# Substitutions in an antibody Fv modelled against a Nitratiruptor protein

The target was a polymerase beta nucleotidyltransferase domain-containing protein from an unclassified Nitratiruptor, possibly one domain of it.

Target sequence: MFDKSTIVEKLKSYFSTKQEIKFAYLFGSVASDKAFSLSDIDIAVMCSKKCNVMELMAQLSYLLKFDEVEVVDLSQTHNLRLIKEIIQKGIVLKDSPTREEWELQKYHQALDFINHTKVIYGY

Starting Fv, numbered sequentially within VH and VL: VH: EVQLVQSGAEVKKPGESLKISCRGSGYSFTNSWIGWVRQMPGKGLEWMGIIFPGYSHARYSPSFQGQVTISADKSINTAYLQWSSLKASDTAMYYCARLDSDPPLIASGLEYWGQGTLVTVSS VL: DIQMTQSPSSLSASVGDRVTITCRASQSILFALNWYQQKPGKTPKLLIYAASNLQSGVPSRFSGSGSGTDFTLTISSLQPEDFATYYCQQALFSGSMSFGQGTKVEIK

In silico complex, binder last:
Amino acid sequence: MFDKSTIVEKLKSYFSTKQEIKFAYLFGSVASDKAFSLSDIDIAVMCSKKCNVMELMAQLSYLLKFDEVEVVDLSQTHNLRLIKEIIQKGIVLKDSPTREEWELQKYHQALDFINHTKVIYGY
Amino acid sequence: EVQLVQSGAEVKKPGESLKISCRGSGYSFTNSWIGWVRQMPGKGLEWMGIIFPGYSHARYSPSFQGQVTISADKSINTAYLQWSSLKASDTAMYYCARLDSDPPLIASGLEYWGQGTLVTVSS
Amino acid sequence: DIQMTQSPSSLSASVGDRVTITCRASQSILFALNWYQQKPGKTPKLLIYAASNLQSGVPSRFSGSGSGTDFTLTISSLQPEDFATYYCQQALFSGSMSFGQGTKVEIK
Repeated sequence: MFDKSTIVEKLKSYFSTKQEIKFAYLFGSVASDKAFSLSDIDIAVMCSKKCNVMELMAQLSYLLKFDEVEVVDLSQTHNLRLIKEIIQKGIVLKDSPTREEWELQKYHQALDFINHTKVIYGY
Repeated sequence: EVQLVQSGAEVKKPGESLKISCRGSGYSFTNSWIGWVRQMPGKGLEWMGIIFPGYSHARYSPSFQGQVTISADKSINTAYLQWSSLKASDTAMYYCARLDSDPPLIASGLEYWGQGTLVTVSS
Repeated sequence: DIQMTQSPSSLSASVGDRVTITCRASQSILFALNWYQQKPGKTPKLLIYAASNLQSGVPSRFSGSGSGTDFTLTISSLQPEDFATYYCQQALFSGSMSFGQGTKVEIK
């Protein structure tokens, strides 16, 4: 596994040529400097249309010379706690104007879910 | 090394047009937001608006909507702030600044600033 | 549309003093609040982002706290180089990243 700065540089360069990808993050243990030898490289993407996750995983594994690359399609992910982690602790690899609106929507959704749980169950 | 280099000071008369520039280097110009901040003599900082050059997507503070044009030429990594007809009240220092691209947008600050362009509008 | 109000507008303090500056948003901005320092004739410098995160290279005597509508910048032990004007800025939406009016910290 390349070091974090090399991984980020390669990923930013890769995504800069991908017009179909609206925005992307590096997240998980590599993004937070907690990676160890068995860690995955975790990447989240938002595409203009449905992402080709298998093709992305294959291309990124080749680029990074590392087999354990996981790709999350943000348009298909409903796990708000995972999304909150990506938003709060991720590294932006590719940006676009829609990222701000998407993040704000997700922050409000995550806050509403947590507050609703506290109201119902008395936390 | 991220750098934002602004065009030189301007002395203009009311009614004249003006276009000032901010050239970015050391980062992906098309993958970052760049904004404009006004500071009138002896006054505080005022947010004017921002552009995402990769999509030519500009957003304006309500106070500046329709008063200025924010644009970019990605072929030369340059953002612009433009007036069609200057007023004496446009006399100010104008800064360009780049949002920090690594944290989520909602957590971002203006990490890198241009040196400022002094615009003086007087009869 | 989100108004940011700083308190106080100015203050006088001595080297070694603990200084507290407050910033209030007209509506909740979650934790989307930044703090800047500006010395006369200089460009602004980011100190704190996302309410409480210290920007790289900023001395640890600076700290930020708060969420929602009420935020605080604290300088634990004022140094000679800290005499400046301080600005808060809401950063919830890029089209309207409004600044507070500023707080001038002067030598007593």

Nothing was measured in the laboratory, and every structure and outcome was a computed prediction.

## VH R59G

In the starting design, the first reference, VH Arg59 formed salt bridges with target Glu100 and Glu101 and a hydrogen bond to the Pro97 backbone. The R59G variant's predicted grip on the target was far looser. No reliable binding arrangement emerged, plausibly because glycine offered neither the charge nor the reach to engage this acidic patch.

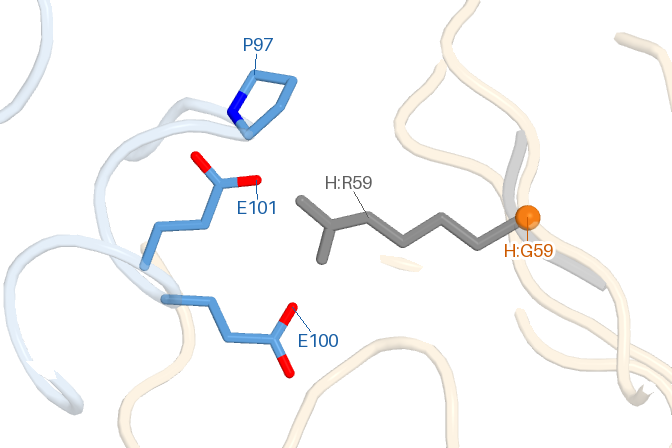
VH R59G laid onto the reference pose near target Pro97, Glu100 and Glu101, with the old side chain gray, the new orange and target residues blue. Here and below, any dashes link polar atoms that lie close in one sampled model; some don't hold up in repeat predictions, and the text doesn't count them.

## VH Y55I

VH Tyr55, in CDR-H2, rested against target Ser96 and Pro97. Carrying Y55I, the modelled complex appeared less stable than the reference. Its geometry was uncertain, but aromatic rings stack well on proline, and branched isoleucine may have covered this loop poorly.

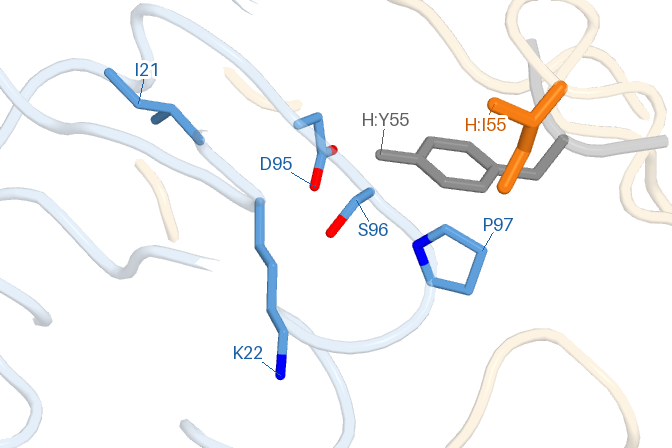
VH Y55I with target Asp95, Ser96 and Pro97.

## VH H57D, P103F, L105I and VL L30P

VH His57 lay against target Pro97, VH Pro103 grazed Val92 and Arg99, VH Leu105 contacted Glu100, and VL Leu30 met Tyr107 and Leu111. With all four replaced, the interface was predicted to bind far worse. The variant could not be placed reliably, and no single substitution could be blamed.

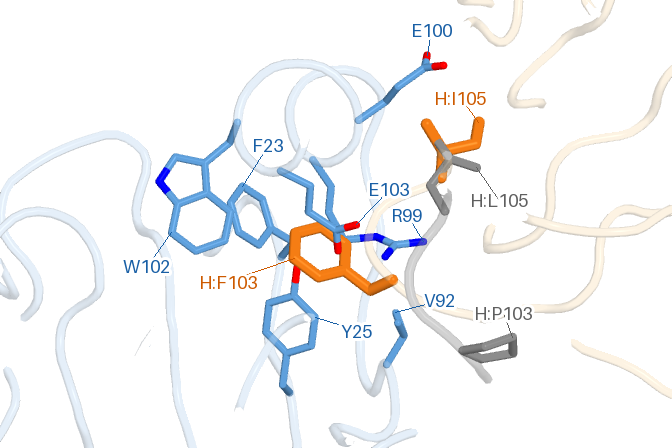
VH P103F and L105I laid onto the reference pose near target Val92, Arg99 and Glu100.

## VH L105F

VH Leu105, in CDR-H3, leaned on target Glu100. With L105F applied, predicted binding was greatly enhanced, and this variant became the reference. Phe105 lay against both Arg99 and Glu100, and its backbone hydrogen-bonded to target Glu103. Nearby, the VH Ser101 backbone gained a hydrogen bond to target Arg99, while VH Pro103 settled against target Tyr25 and Val92. The broad ring probably covered the aliphatic stems of the charged helix residues better, helping to seat the whole CDR.

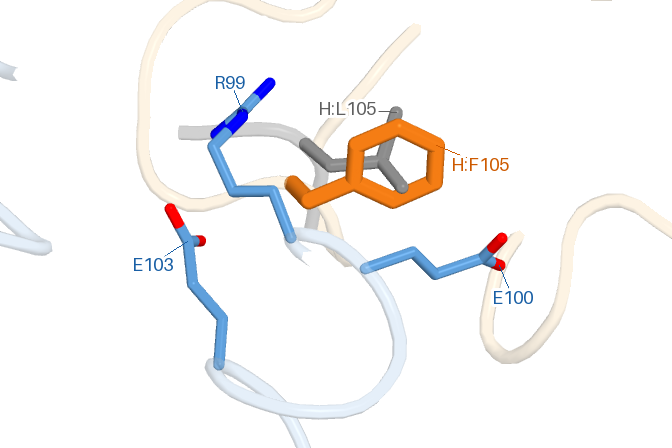
VH L105F with target Arg99, Glu100 and Glu103.

## VH Y55F, P103L, P104N and VL F31L

VH Tyr55 contacted target Ser96 and Pro97, and VH Pro103 now nestled among Tyr25, Ile87, Gly90 and Val92. VH Pro104 brushed Ile87, Gln88 and Glu103, while VL Phe31 met Tyr107. Relative to the reference, the four substitutions greatly weakened the predicted association. No dependable structure resulted. Losing consecutive prolines may have loosened CDR-H3, although the other changes could have contributed.

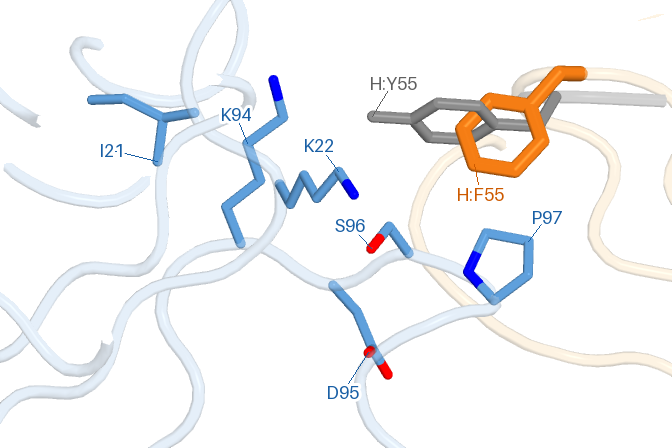
VH Y55F laid onto the reference pose near target Asp95, Ser96 and Pro97.

## VH W33R

VH Trp33, in CDR-H1, sat against target Pro97. The prediction for W33R was reduced binding. Arg33 formed salt bridges with target Asp95 and Glu100 but approached the like charge of Arg99. The Fv shifted, gaining contacts through VH Pro104 and VL Phe93 while VH Asn31 lost its hold on target Lys94 and Asp95. The new interactions apparently failed to repay the repulsion and lost packing.

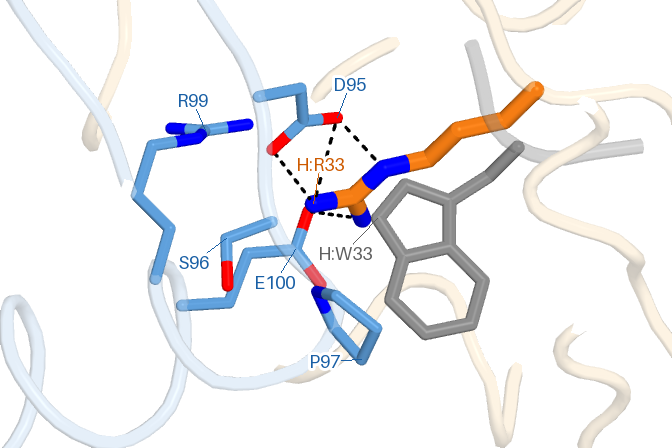
VH W33R with target Asp95, Pro97, Arg99 and Glu100.

## VH P103H, F105N and VL F31L, L92W

VH Pro103 occupied the patch around target Tyr25, and VH Phe105 covered Arg99 and Glu100. VL Phe31 contacted Tyr107, whereas VL Leu92 only skimmed Glu100 and Leu104. The combined variant's computed grip was far looser, with no well-defined arrangement. Placing polar side chains at two packing positions in CDR-H3 was a possible cause, though not an isolated one.

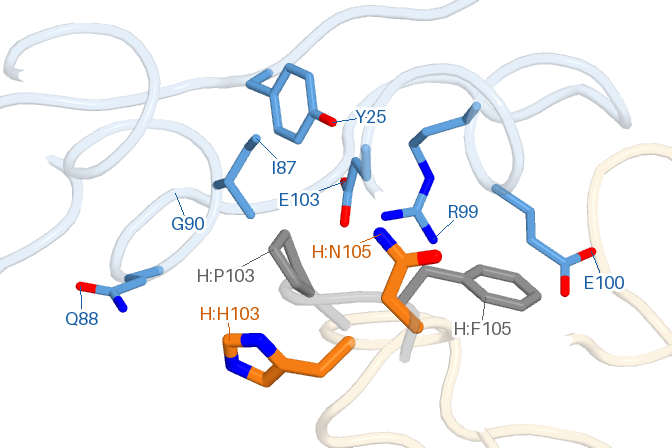
VH P103H and F105N laid onto the reference pose near target Tyr25, Ile87, Arg99 and Glu100.

## VH H57Y, P103F, F105I and VL S94A

VH His57 touched target Pro97, VH Pro103 and Phe105 held the contacts just described, and VL Ser94 hydrogen-bonded to target Glu100 through side chain and backbone. Carrying these four substitutions, the modelled complex appeared far less stable. Its contacts could not be trusted, so the loss of the Phe105 ring or the Ser94 hydroxyl could not be separated from the other changes.

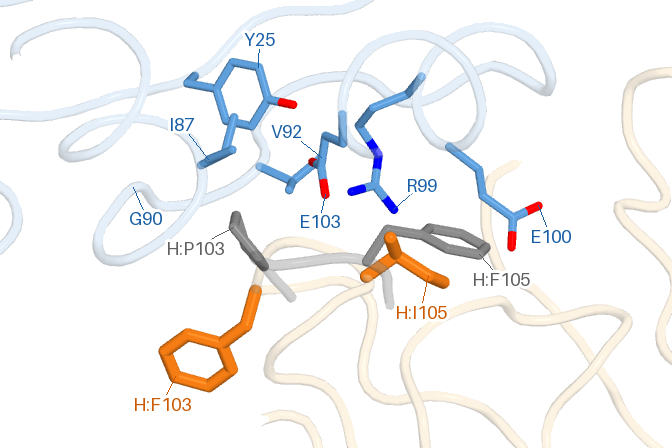
VH P103F and F105I with target Tyr25, Val92, Arg99 and Glu100.

## VH N31Y, F52Y, P104F and F105V

VH Asn31 lay against target Lys94 and Asp95, hydrogen-bonding to the latter's backbone, and VH Phe52 spanned Asp95 to Pro97. VH Pro104 made only glancing contacts, while VH Phe105 covered Arg99 and Glu100. For this variant, the interface was predicted to bind far worse. No credible placement was found. Three side chains had grown and the ring at 105 had gone, leaving crowding and lost packing as possible explanations.

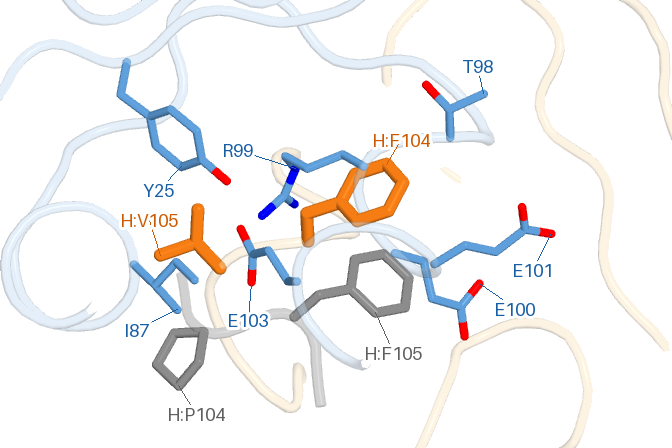
VH P104F and F105V laid onto the reference pose near target Ile87, Arg99, Glu100 and Glu103.

## VH N31R

VH Asn31 contacted target Lys94 and hydrogen-bonded to the Asp95 backbone. With N31R alone, predicted binding was sharply reduced, and the arrangement became uncertain. A long cationic side chain beside Lys94 may have been repelled, and probably could not reproduce the short amide's hydrogen bond.

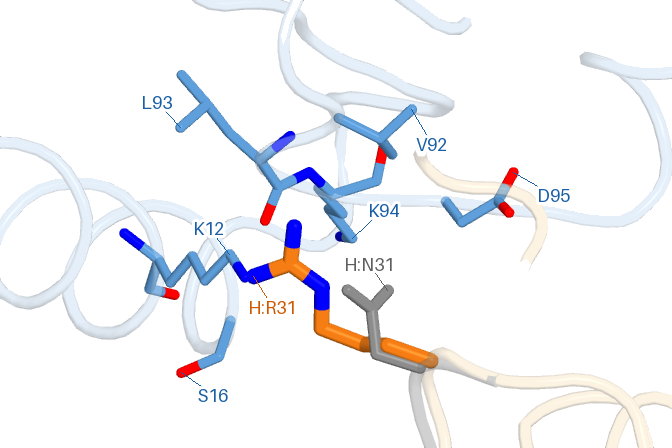
VH N31R laid onto the reference pose near target Lys12, Lys94 and Asp95.

## VH P103F

VH Pro103 fitted against target Tyr25, Ile87, Gly90 and Val92. Relative to the reference, P103F alone greatly weakened the predicted association, leaving no reliable structure. Proline probably supplied both a compact shape and a constrained backbone, consistent with the poor showing of every variant carrying phenylalanine, leucine or histidine here. This substitution could by itself have accounted for the result of the earlier variant that combined it with H57Y, F105I and S94A.

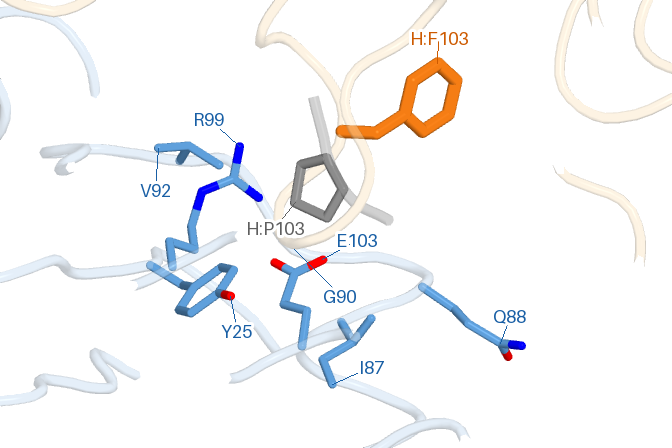
VH P103F laid onto the reference pose near target Tyr25, Ile87, Gly90 and Val92.

## VH D102N

VH Asp102 had formed a salt bridge with target Lys12 in the starting design but had no persistent contact in the current reference. D102N was predicted to enhance binding and was carried forward with L105F as the new reference. The Asn102 backbone took over the hydrogen bond to target Arg99 from VH Ser101, which now contacted target Val92. VH Pro103 lost contact with target Ile87, and VH Ile106 with Leu104. Removing an unpaired negative charge may have eased the approach to a surface rich in acidic residues.

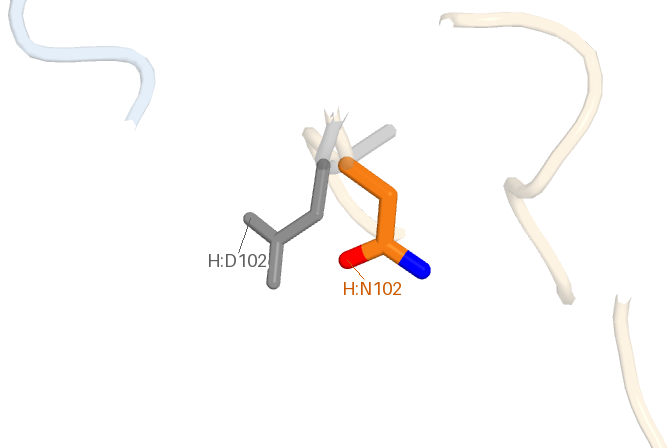
VH D102N, with no target residue close enough to be drawn.

## VH N31K

VH Asn31 still engaged target Lys94 and Asp95. The N31K variant's predicted grip was looser than that of the reference. Lys31 found no lasting partner, and the Fv adopted a different pose. As with arginine, added length and positive charge seemed ill suited to a position beside target Lys94.

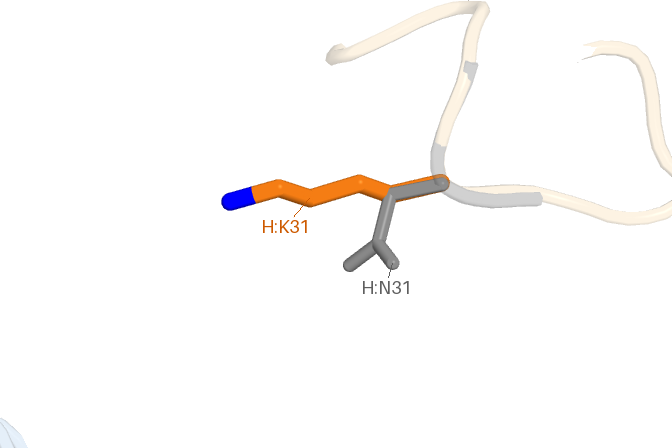
VH N31K with the reference binder laid onto the variant's pose and no target residue close enough to be drawn.

## VL F93S

VL Phe93, in CDR-L3, rested on target Glu100. Carrying F93S, the modelled complex appeared about as stable as the reference, which was retained. Ser93 only grazed Glu100, suggesting that the aromatic ring had contributed little.

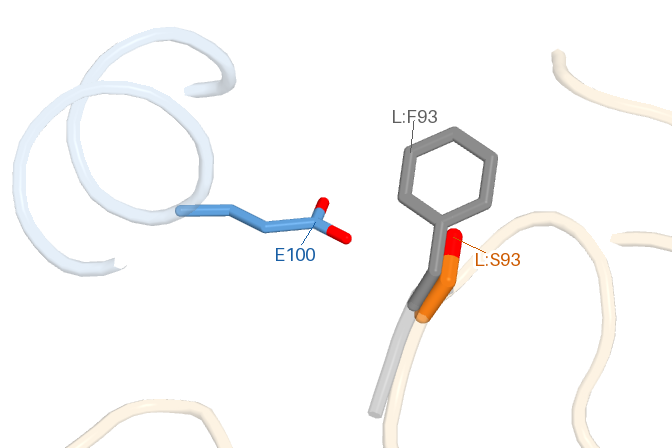
VL F93S with target Glu100.

## VH A107R and VL L30Y, L92I, F93L

VH Ala107 had no persistent contact. VL Leu30 brushed target Leu111, VL Leu92 skimmed Glu100 and Leu104, and VL Phe93 rested on Glu100. For the variant combining these substitutions, the interface was predicted to bind better, and all four were kept.

VH Arg107 lay against target Gln88 and hydrogen-bonded to the backbones of Ile87 and Gln88. VL Tyr30 covered target Leu104, Tyr107 and His108, hydrogen-bonding to the histidine. VL Leu93 still contacted Glu100 and added a backbone hydrogen bond to it, while VL Ile92 remained peripheral. CDR-H3 also rearranged, with Ser101 and Asn102 gaining contacts as Pro103 and Phe105 lost some. The longer reach of arginine and tyrosine plausibly helped, but no substitution's share was isolated.

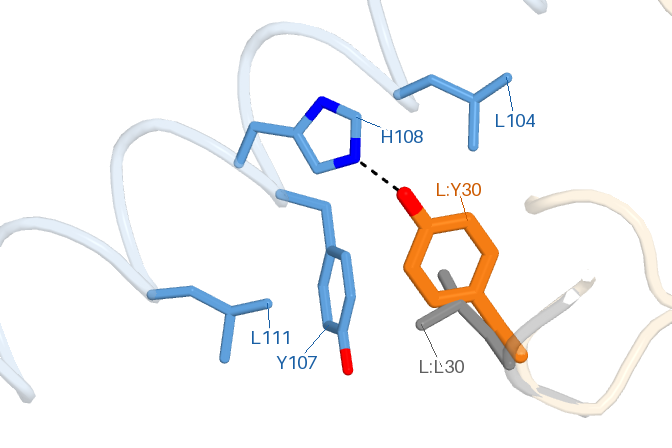
VL L30Y with target Leu104, Tyr107, His108 and Leu111.

## The resulting design and the target's preferences

The best design overall carried VH D102N, L105F and A107R with VL L30Y, L92I and F93L. It was predicted to bind far better than the starting Fv, through a confidently modelled interface.

Final sequence: VH: EVQLVQSGAEVKKPGESLKISCRGSGYSFTNSWIGWVRQMPGKGLEWMGIIFPGYSHARYSPSFQGQVTISADKSINTAYLQWSSLKASDTAMYYCARLDSNPPFIRSGLEYWGQGTLVTVSS VL: DIQMTQSPSSLSASVGDRVTITCRASQSIYFALNWYQQKPGKTPKLLIYAASNLQSGVPSRFSGSGSGTDFTLTISSLQPEDFATYYCQQAILSGSMSFGQGTKVEIK

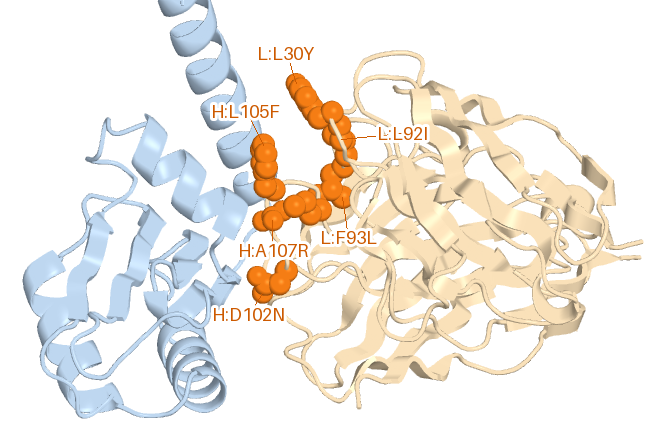
The final complex, with the target pale blue, the binder pale orange and side chains differing from the start as orange spheres.

The predictions favored an aromatic cradle of VH Trp33, Phe52, Tyr55 and His57 around target Pro97, flanked by the short, neutral Asn31 at target Lys94 and Asp95. In CDR-H3, they favored a neutral amide at 102 beside the target's Ile91 and Val92 strand, proline at 103, and phenylalanine at 105. That ring gave the largest predicted gain and finally lay against target Ile87, Gln88, Glu103, Leu104 and Tyr107. At the edges, VH Arg107 and VL Tyr30 supplied long, hydrogen-bonding side chains toward target Gln88 and His108, although they were supported only as part of a group. VL position 93 tolerated a much smaller residue.

The predictions disfavored long cations at VH 31, arginine at VH 33, isoleucine at VH 55 and added bulk at VH 103. Removing VH Arg59 was also costly in the starting design, although it was not among the final interface's main contacts.